# Fitting a minibinder to a bacterial metallo-beta-lactamase domain

How can a small protein grip a surface where tiny nonpolar side chains lie among charged ones? This site on a bacterial metallo-beta-lactamase domain-containing protein offers an alanine-rich helical face bordered by arginines and acids, beside a partly hydrophobic loop and a short strand. A binder must cover the nonpolar parts while accommodating the polar groups around them. All structures and binding outcomes here are computational predictions, and none has been measured.

Target sequence: MGKTQHLRILQPHPGLYAYYDGRVPGYRFMEGDNWVDEGAIGLGIATYALVAGQSALVYDTSVSSEHGAAIRAHLEQMGVTEFTVIYSHWHLDHVAGTSAFADCEVIANARTAAHLADRREAIEAGTYHGLPEIKPLILPTQVFSGQFDMIFGDQRVTLIEANIHSDDATVLWLPERRILLAGDTVEDCVTYVDEPADFAAHLRDLDRLAALEPQFVLPDHGAPDILARGGYDPEVIRATQRYIRWLMGLEAAPEKCVTPLQEIIADDLATGILEWFAPYADIHAQNVQRTLELYGHD

Starting binder: KYRLRINDFDTNNQFSFDMDEEDFEEAYELLEDEDGDYEEEFDDDDGDFYFFAYVDGDRIMIIVFDADDDPEATFTFER

Predicted structure:
Amino acid sequence: MGKTQHLRILQPHPGLYAYYDGRVPGYRFMEGDNWVDEGAIGLGIATYALVAGQSALVYDTSVSSEHGAAIRAHLEQMGVTEFTVIYSHWHLDHVAGTSAFADCEVIANARTAAHLADRREAIEAGTYHGLPEIKPLILPTQVFSGQFDMIFGDQRVTLIEANIHSDDATVLWLPERRILLAGDTVEDCVTYVDEPADFAAHLRDLDRLAALEPQFVLPDHGAPDILARGGYDPEVIRATQRYIRWLMGLEAAPEKCVTPLQEIIADDLATGILEWFAPYADIHAQNVQRTLELYGHD
Amino acid sequence: KYRLRINDFDTNNQFSFDMDEEDFEEAYELLEDEDGDYEEEFDDDDGDFYFFAYVDGDRIMIIVFDADDDPEATFTFER
Repeated sequence: MGKTQHLRILQPHPGLYAYYDGRVPGYRFMEGDNWVDEGAIGLGIATYALVAGQSALVYDTSVSSEHGAAIRAHLEQMGVTEFTVIYSHWHLDHVAGTSAFADCEVIANARTAAHLADRREAIEAGTYHGLPEIKPLILPTQVFSGQFDMIFGDQRVTLIEANIHSDDATVLWLPERRILLAGDTVEDCVTYVDEPADFAAHLRDLDRLAALEPQFVLPDHGAPDILARGGYDPEVIRATQRYIRWLMGLEAAPEKCVTPLQEIIADDLATGILEWFAPYADIHAQNVQRTLELYGHD
Repeated sequence: KYRLRINDFDTNNQFSFDMDEEDFEEAYELLEDEDGDYEEEFDDDDGDFYFFAYVDGDRIMIIVFDADDDPEATFTFER
């Protein structure tokens, strides 16, 4: 109970649930430095489940085995007996709860599977990004590359690989409902950029996501009130591109690195495409540092 | 009972074969000695490759990448 005491169950759309934790002032997941407080619930995190009859697709499993167990328990109360887990990417806050689904199939793209396999020992020992450990780390049982199409209930579901945030993203596309589960490929306020050398790939893949013409975009890191209302306006994809282009501009104008994030994204805040959340200034600072290092300016 | 599935990403073809129990159990024990995972690079006349191999329950997964870091195939061994 204690580790999930602030977990909220939202229903952005009929049959689509969001399991949101974080943004609770004064609350700590655990004592001391830890990746859950610093990079997951501190920013706020949602993971999702799509339900059809007695089956669920579970898109990410949140930050702990307790979170995974709570997600599974909620779905079981609704009559679900068959679960398939889908990883959006390999980062810890998306896979840590999968031990609660260890008897279930886990789908991921090949790059996600490779990242997890490569780091399994360190993640299980709590030496990759520190504590808490994730043990057992559940590796994918089904692996795809590029795109994977499936029928879930009476709906089409398309898993699409993208190089945004990290090189191994998988987004979940519901074409009949025009709902995009975006993982970390977009984030409110800004997406973390793991490898700035990939900026061009990020921009191309954001164009591919925009070309799907989603009506709703649901990131794993966003504002809980926006997610509860059904998700973000698809212009959030273009806001992400504007931010990445701003980072790229530091090649020619590195002195702009001191610009506060709130000013950089001011237009998107003013239109309500993004909602200000001050801890994202730290994510921005990390993106700036990595970008200046790429361009040789520090 | 013991099966090998191959998913070839270049052709989107899948193949399935029966597998000897002894071969499966030998590979499984090797991977358990490596804490349930394994990574190796190899080359042949057609180029350089590397793979990640791991165990998950009654399943062995192998994911092969080419020299350009593009995924080539998966091999799934099941008991």

Below, residues numbered above 100 belong to the target and the rest to the binder. Each variant is built on, and compared with, the current lead, initially the starting binder.

## The edge facing the target helix

D35S/E39L leaves predicted binding unchanged. Loop residue D35 lies near the target's E121, and E39 on strand 3 near D118, both potentially repulsive pairings. Serine instead touches R120, while leucine finds no lasting partner. Removing these charges brings no net gain, and the lead stays.

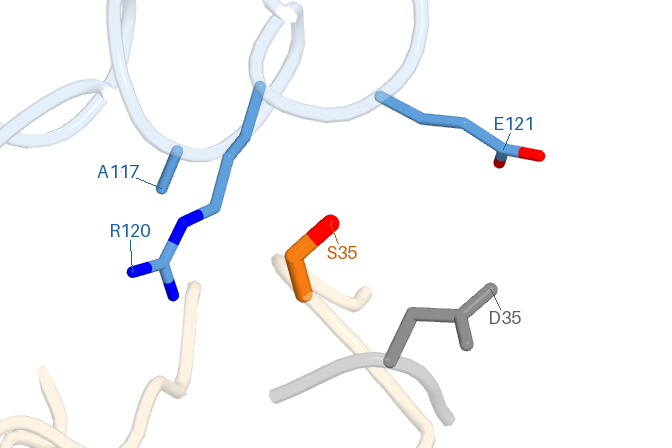
D35S near target A117, R120 and E121, with the old binder laid onto the new pose; old side chains are gray, new ones orange and target residues blue. These views use one predicted model apiece and draw its polar contacts as dashes; a bond that most other predictions lack is treated as absent in the text.

F52Y/D69H also ranks level and is set aside. On strand 4, F52 covers A114, A117 and D118; tyrosine keeps A114 and D118 but loses A117. Loop position 69 retains its backbone hydrogen bond to R111, an interaction that needs no particular side chain.

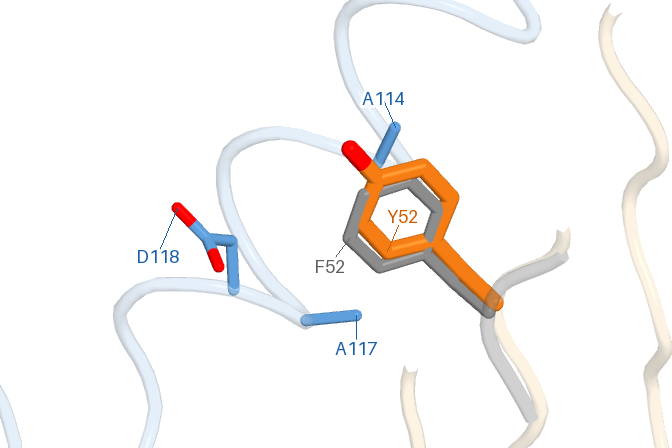
F52Y beside target A114, A117 and D118.

## The central strands

Y54L/V55I/D69G ranks worse and is dropped. Y54, on strand 4, rests against A117 and L139 and hydrogen-bonds to the P140 backbone. Leucine, shorter and without a hydroxyl, keeps only L139, and F52 also loses A117. Position 55 gives up a glancing contact with R120, while G69 preserves the R111 bond. The lost tyrosine interactions are the likeliest cause, though not an isolated one.

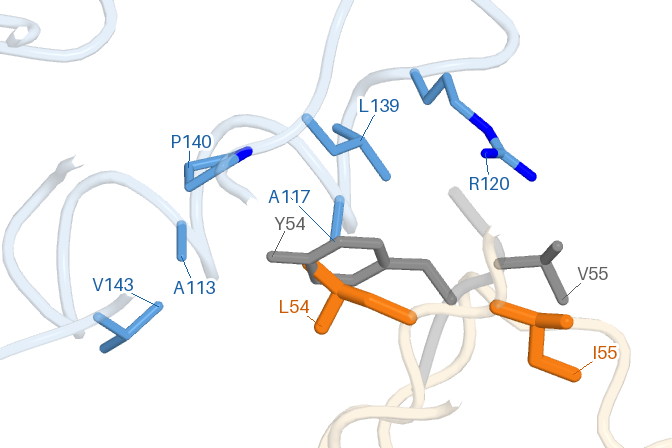
Y54L/V55I with target A117, R120, L139 and P140.

E39W/I63Q/D69N is strongly disfavored by the calculation. No reliable binding arrangement emerges, so only the old contacts offer clues. I63 on strand 5 touches A113, where a polar amide may fit poorly, but the bulky tryptophan near D118 or the loop change near R111 could also contribute.

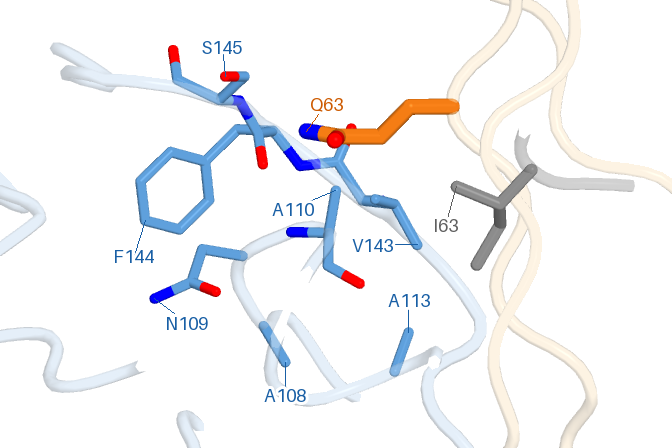
I63Q laid onto the earlier pose, near target A110, A113 and V143.

With F9L/F52V, predicted affinity holds steady, and the lead is retained. Leucine at loop position 9 keeps the phenylalanine's contacts with V143, F144 and S145, while V52 reaches only A114. Elsewhere, D37 approaches the similarly charged D118, and R59 trades its hydrogen bond to T141 for simple contact. Neither aromatic ring appears essential.

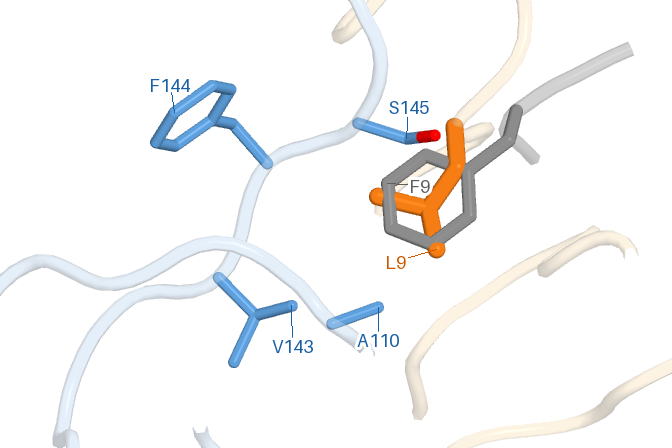
F9L against target V143, F144 and S145.

## Contacts along the target loop

D56Q/R59K ranks better and becomes the current lead. D56, on strand 4, only grazes L139 and T141. The longer, neutral glutamine lies against I138, L139 and T141 and hydrogen-bonds to both R120 and the L139 backbone, as an amide that donates and accepts can. On strand 5, lysine preserves arginine's salt bridge to E105 and bond to the T141 backbone, and also nestles against T141. D37 gains contact with A117. Glutamine's new interactions plausibly explain the gain, although the mutations are tested together.

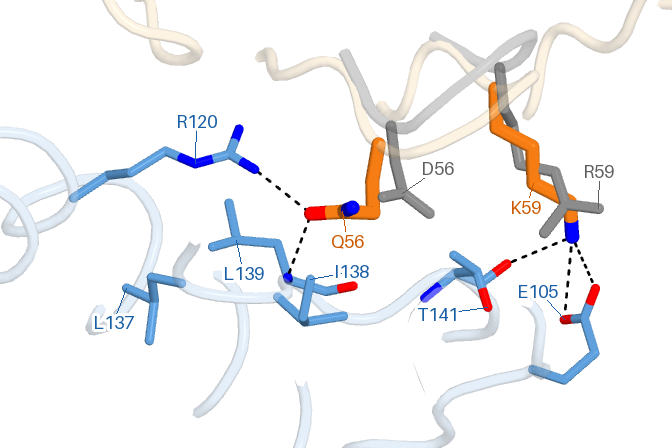
D56Q/R59K among target E105, R120, I138, L139 and T141.

Predicted affinity falls sharply with Y54R/V55K/D69S, which yields no trustworthy model of the complex. In the lead, Y54 occupies the nonpolar patch of A117, L139 and P140, and the backbones of V55 and D69 bond to R120 and R111. Two new positive charges near R120, one replacing that ring, may be hard to accommodate.

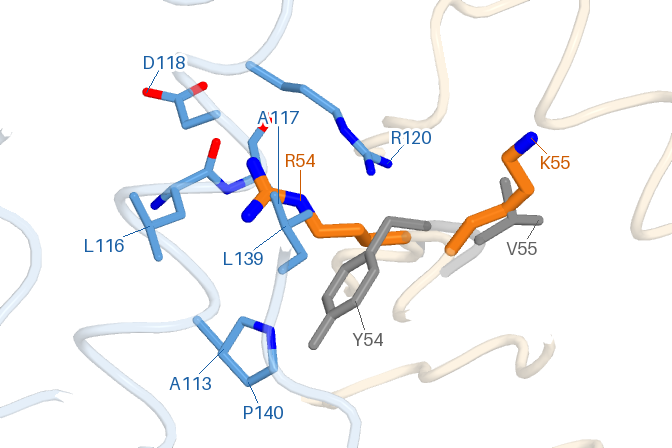
Y54R/V55K laid onto the earlier pose, near target A117, R120, L139 and P140.

## The alanine face and its rim

F52D/M61F/F65L comes out far behind in the prediction. Aspartate replaces a nonpolar contact with a negative charge beside D118. On strand 5, F61 still touches T141, but L65 loses the ring's contacts with A110 and A114. P71 gains R111, while F9 loses V143, F144 and S145. Since valine is tolerated at 52, repulsion there or poorer coverage by 65 seems likelier than loss of the F52 ring itself.

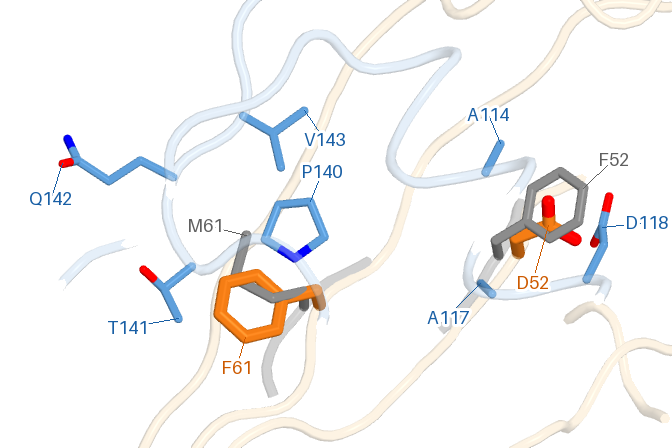
F52D/M61F with target A114, A117, D118 and T141.

Predicted binding is reduced by D35E/V55W/Q56V, so the lead stands. E35 leaves E121 and merely brushes R120, and W55 keeps its backbone bond to R120. The short V56 loses both hydrogen bonds and touches only T141. Although M61 gains V143, K59 lets go of T141 and D37 of A117, suggesting a looser fit along this edge.

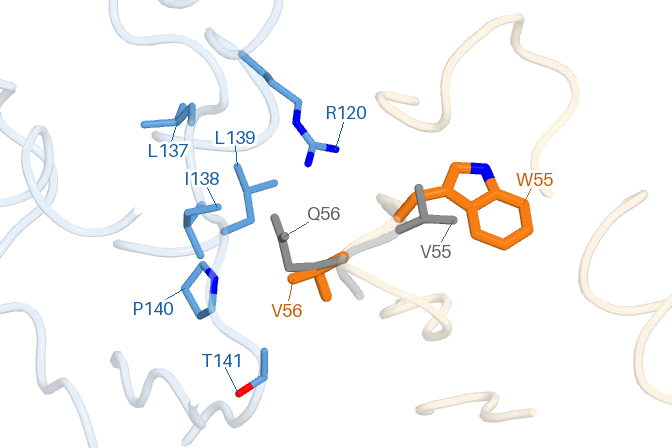
Q56V/V55W beside target R120, I138, L139 and T141.

F15D/D37V/F52V comes out ahead in the prediction and is carried forward. On strand 3, valine removes D37's charge near D118 and touches R120 as well as A117. V52 only skims A114 and A117, and contact with A113 passes from I63 to Y54. Position 15, on strand 2, makes no persistent contact in either form. Because F52V earlier belonged to a neutral variant, D37V is a reasonable, unproven explanation.

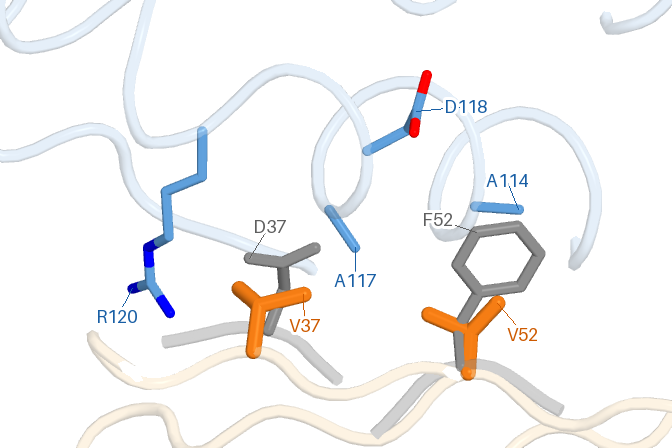
D37V/F52V facing target A114, A117, D118 and R120.

## Between the target helix and loop

D35P/Y54L ranks far worse and is discarded. Proline moves loop position 35 from E121 to R120. Leucine keeps A117 and L139 but loses A113, P140 and the hydrogen bond. Nearby contacts rearrange: V37 exchanges A117 for D118, and a backbone bond to R120 disappears at V55 and appears at E32. This second setback involving Y54L points to the tyrosine, though proline's rigidity may add to it.

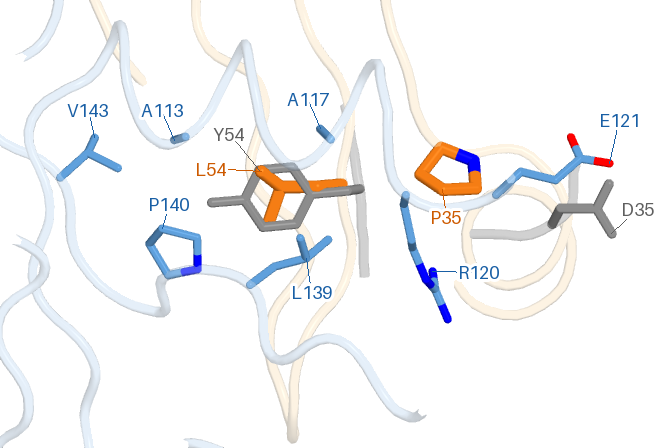
Y54L/D35P with target A113, A117, R120, E121, L139 and P140.

For Q56S/K59Y, predicted binding is greatly reduced. The binder shifts, and neither new residue keeps a stable contact. Serine is probably too short to link R120 with the target loop, and tyrosine cannot replace the salt bridge to E105. V37 and M61 also lose A117 and T141, respectively.

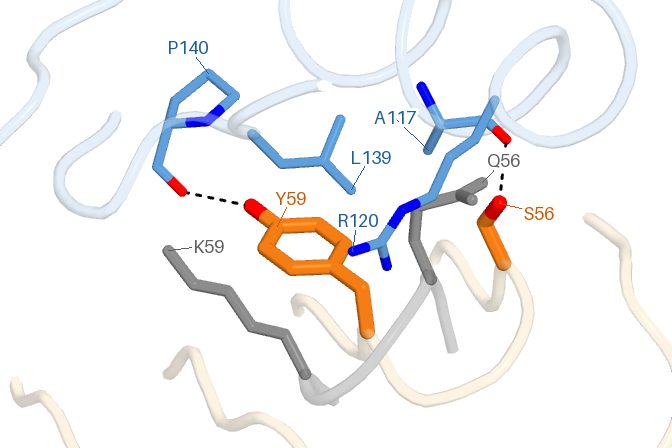
Q56S/K59Y near target R120, L139 and P140, with the old binder laid onto the new pose.

D35K/Q56L ranks about the same and is not adopted. K35 turns the acid pairing with E121 into a salt bridge and adds a backbone bond to R120. L56 forfeits glutamine's hydrogen bonds but covers L139, P140 and T141. Meanwhile Y54 loses A113, V55 its R120 bond and K59 its salt bridge. Gains may offset losses, and leucine's reach may serve position 56 better than valine's or serine's.

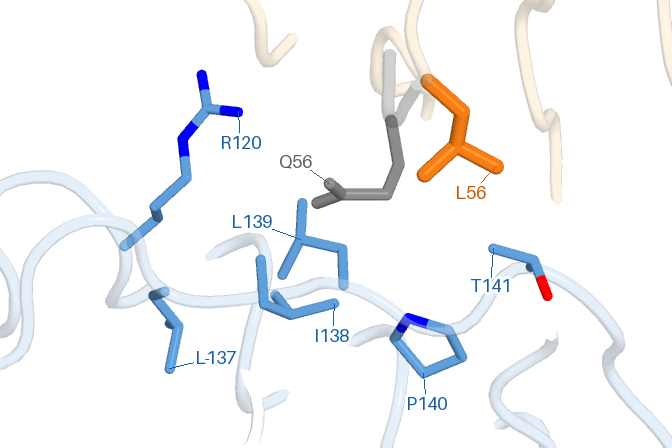
Q56L beside target R120, L139, P140 and T141.

## The periphery and the binder's sheet

D20E/E32M/E34H is favored by the calculation and becomes the current lead. Position 20 lies in a loop, and 32 and 34 in helix 1; none maintains a target contact before or after. The contacts do not explain this result. Reduced negative charge or an effect on the fold is possible.

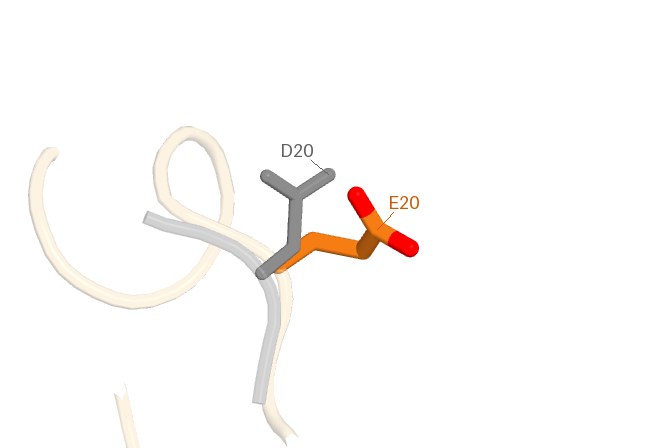
D20E, with no target residue close enough to be drawn.

V37M/Y54R/K59Q lowers predicted affinity steeply, and the complex cannot be modelled with confidence. It alters three interface strand positions at once: V37 against A117 and R120, Y54 in the nonpolar patch, and K59 opposite E105. Both variants containing Y54R fare this way, consistent with charge being unsuitable there.

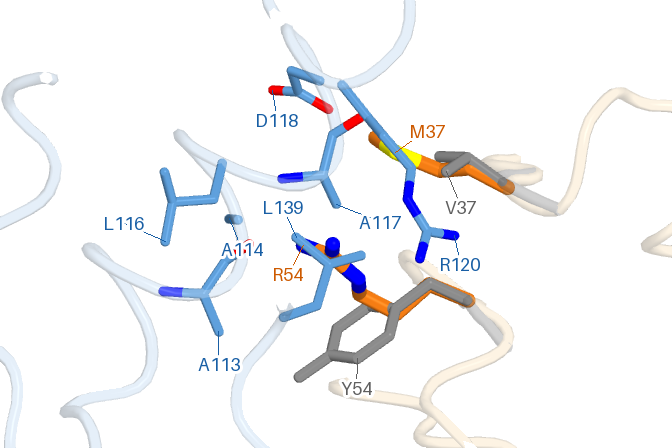
Y54R/V37M laid onto the earlier pose, near target A113, A117, R120 and L139.

## What the site asks of a binder

The best design combines D56Q/R59K, F15D/D37V/F52V and D20E/E32M/E34H. It ranks far better than the start, with a confidently predicted interface.

Final binder: KYRLRINDFDTNNQDSFDMEEEDFEEAYELLMDHDGVYEEEFDDDDGDFYFVAYVQGDKIMIIVFDADDDPEATFTFER

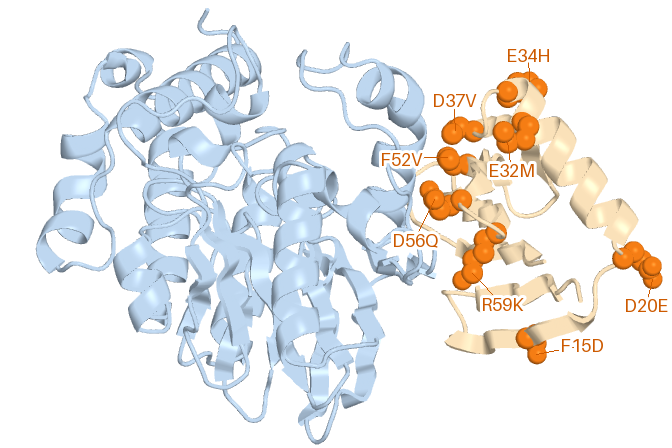
The final complex, with the target pale blue, the binder pale orange and side chains that differ from the start as orange spheres.

The predictions favor tyrosine at binder position 54, covering the target's A113, A117, L139 and P140 while bonding to its backbone. Position 56 suits a side chain long enough to lie along the target loop: glutamine, or leucine when accompanied by K35. Lysine at 59 reaches E105 and T141, and a small nonpolar residue at 37 fits against A117 and R120.

Around this center, the favored designs keep hydrophobic residues at 9, 61 and 63 by V143, phenylalanine at 65 over A110 and A114, and D70 paired with R111. Position 52 accepts aromatic or smaller nonpolar side chains, and 35 tolerates serine or lysine in the combinations tried.

The calculations argue against leucine or arginine at 54, short side chains at 56, uncharged replacements at 59, and an acid at 52 beside D118. Each warning comes from variants with several mutations, so it remains an inference about the individual position.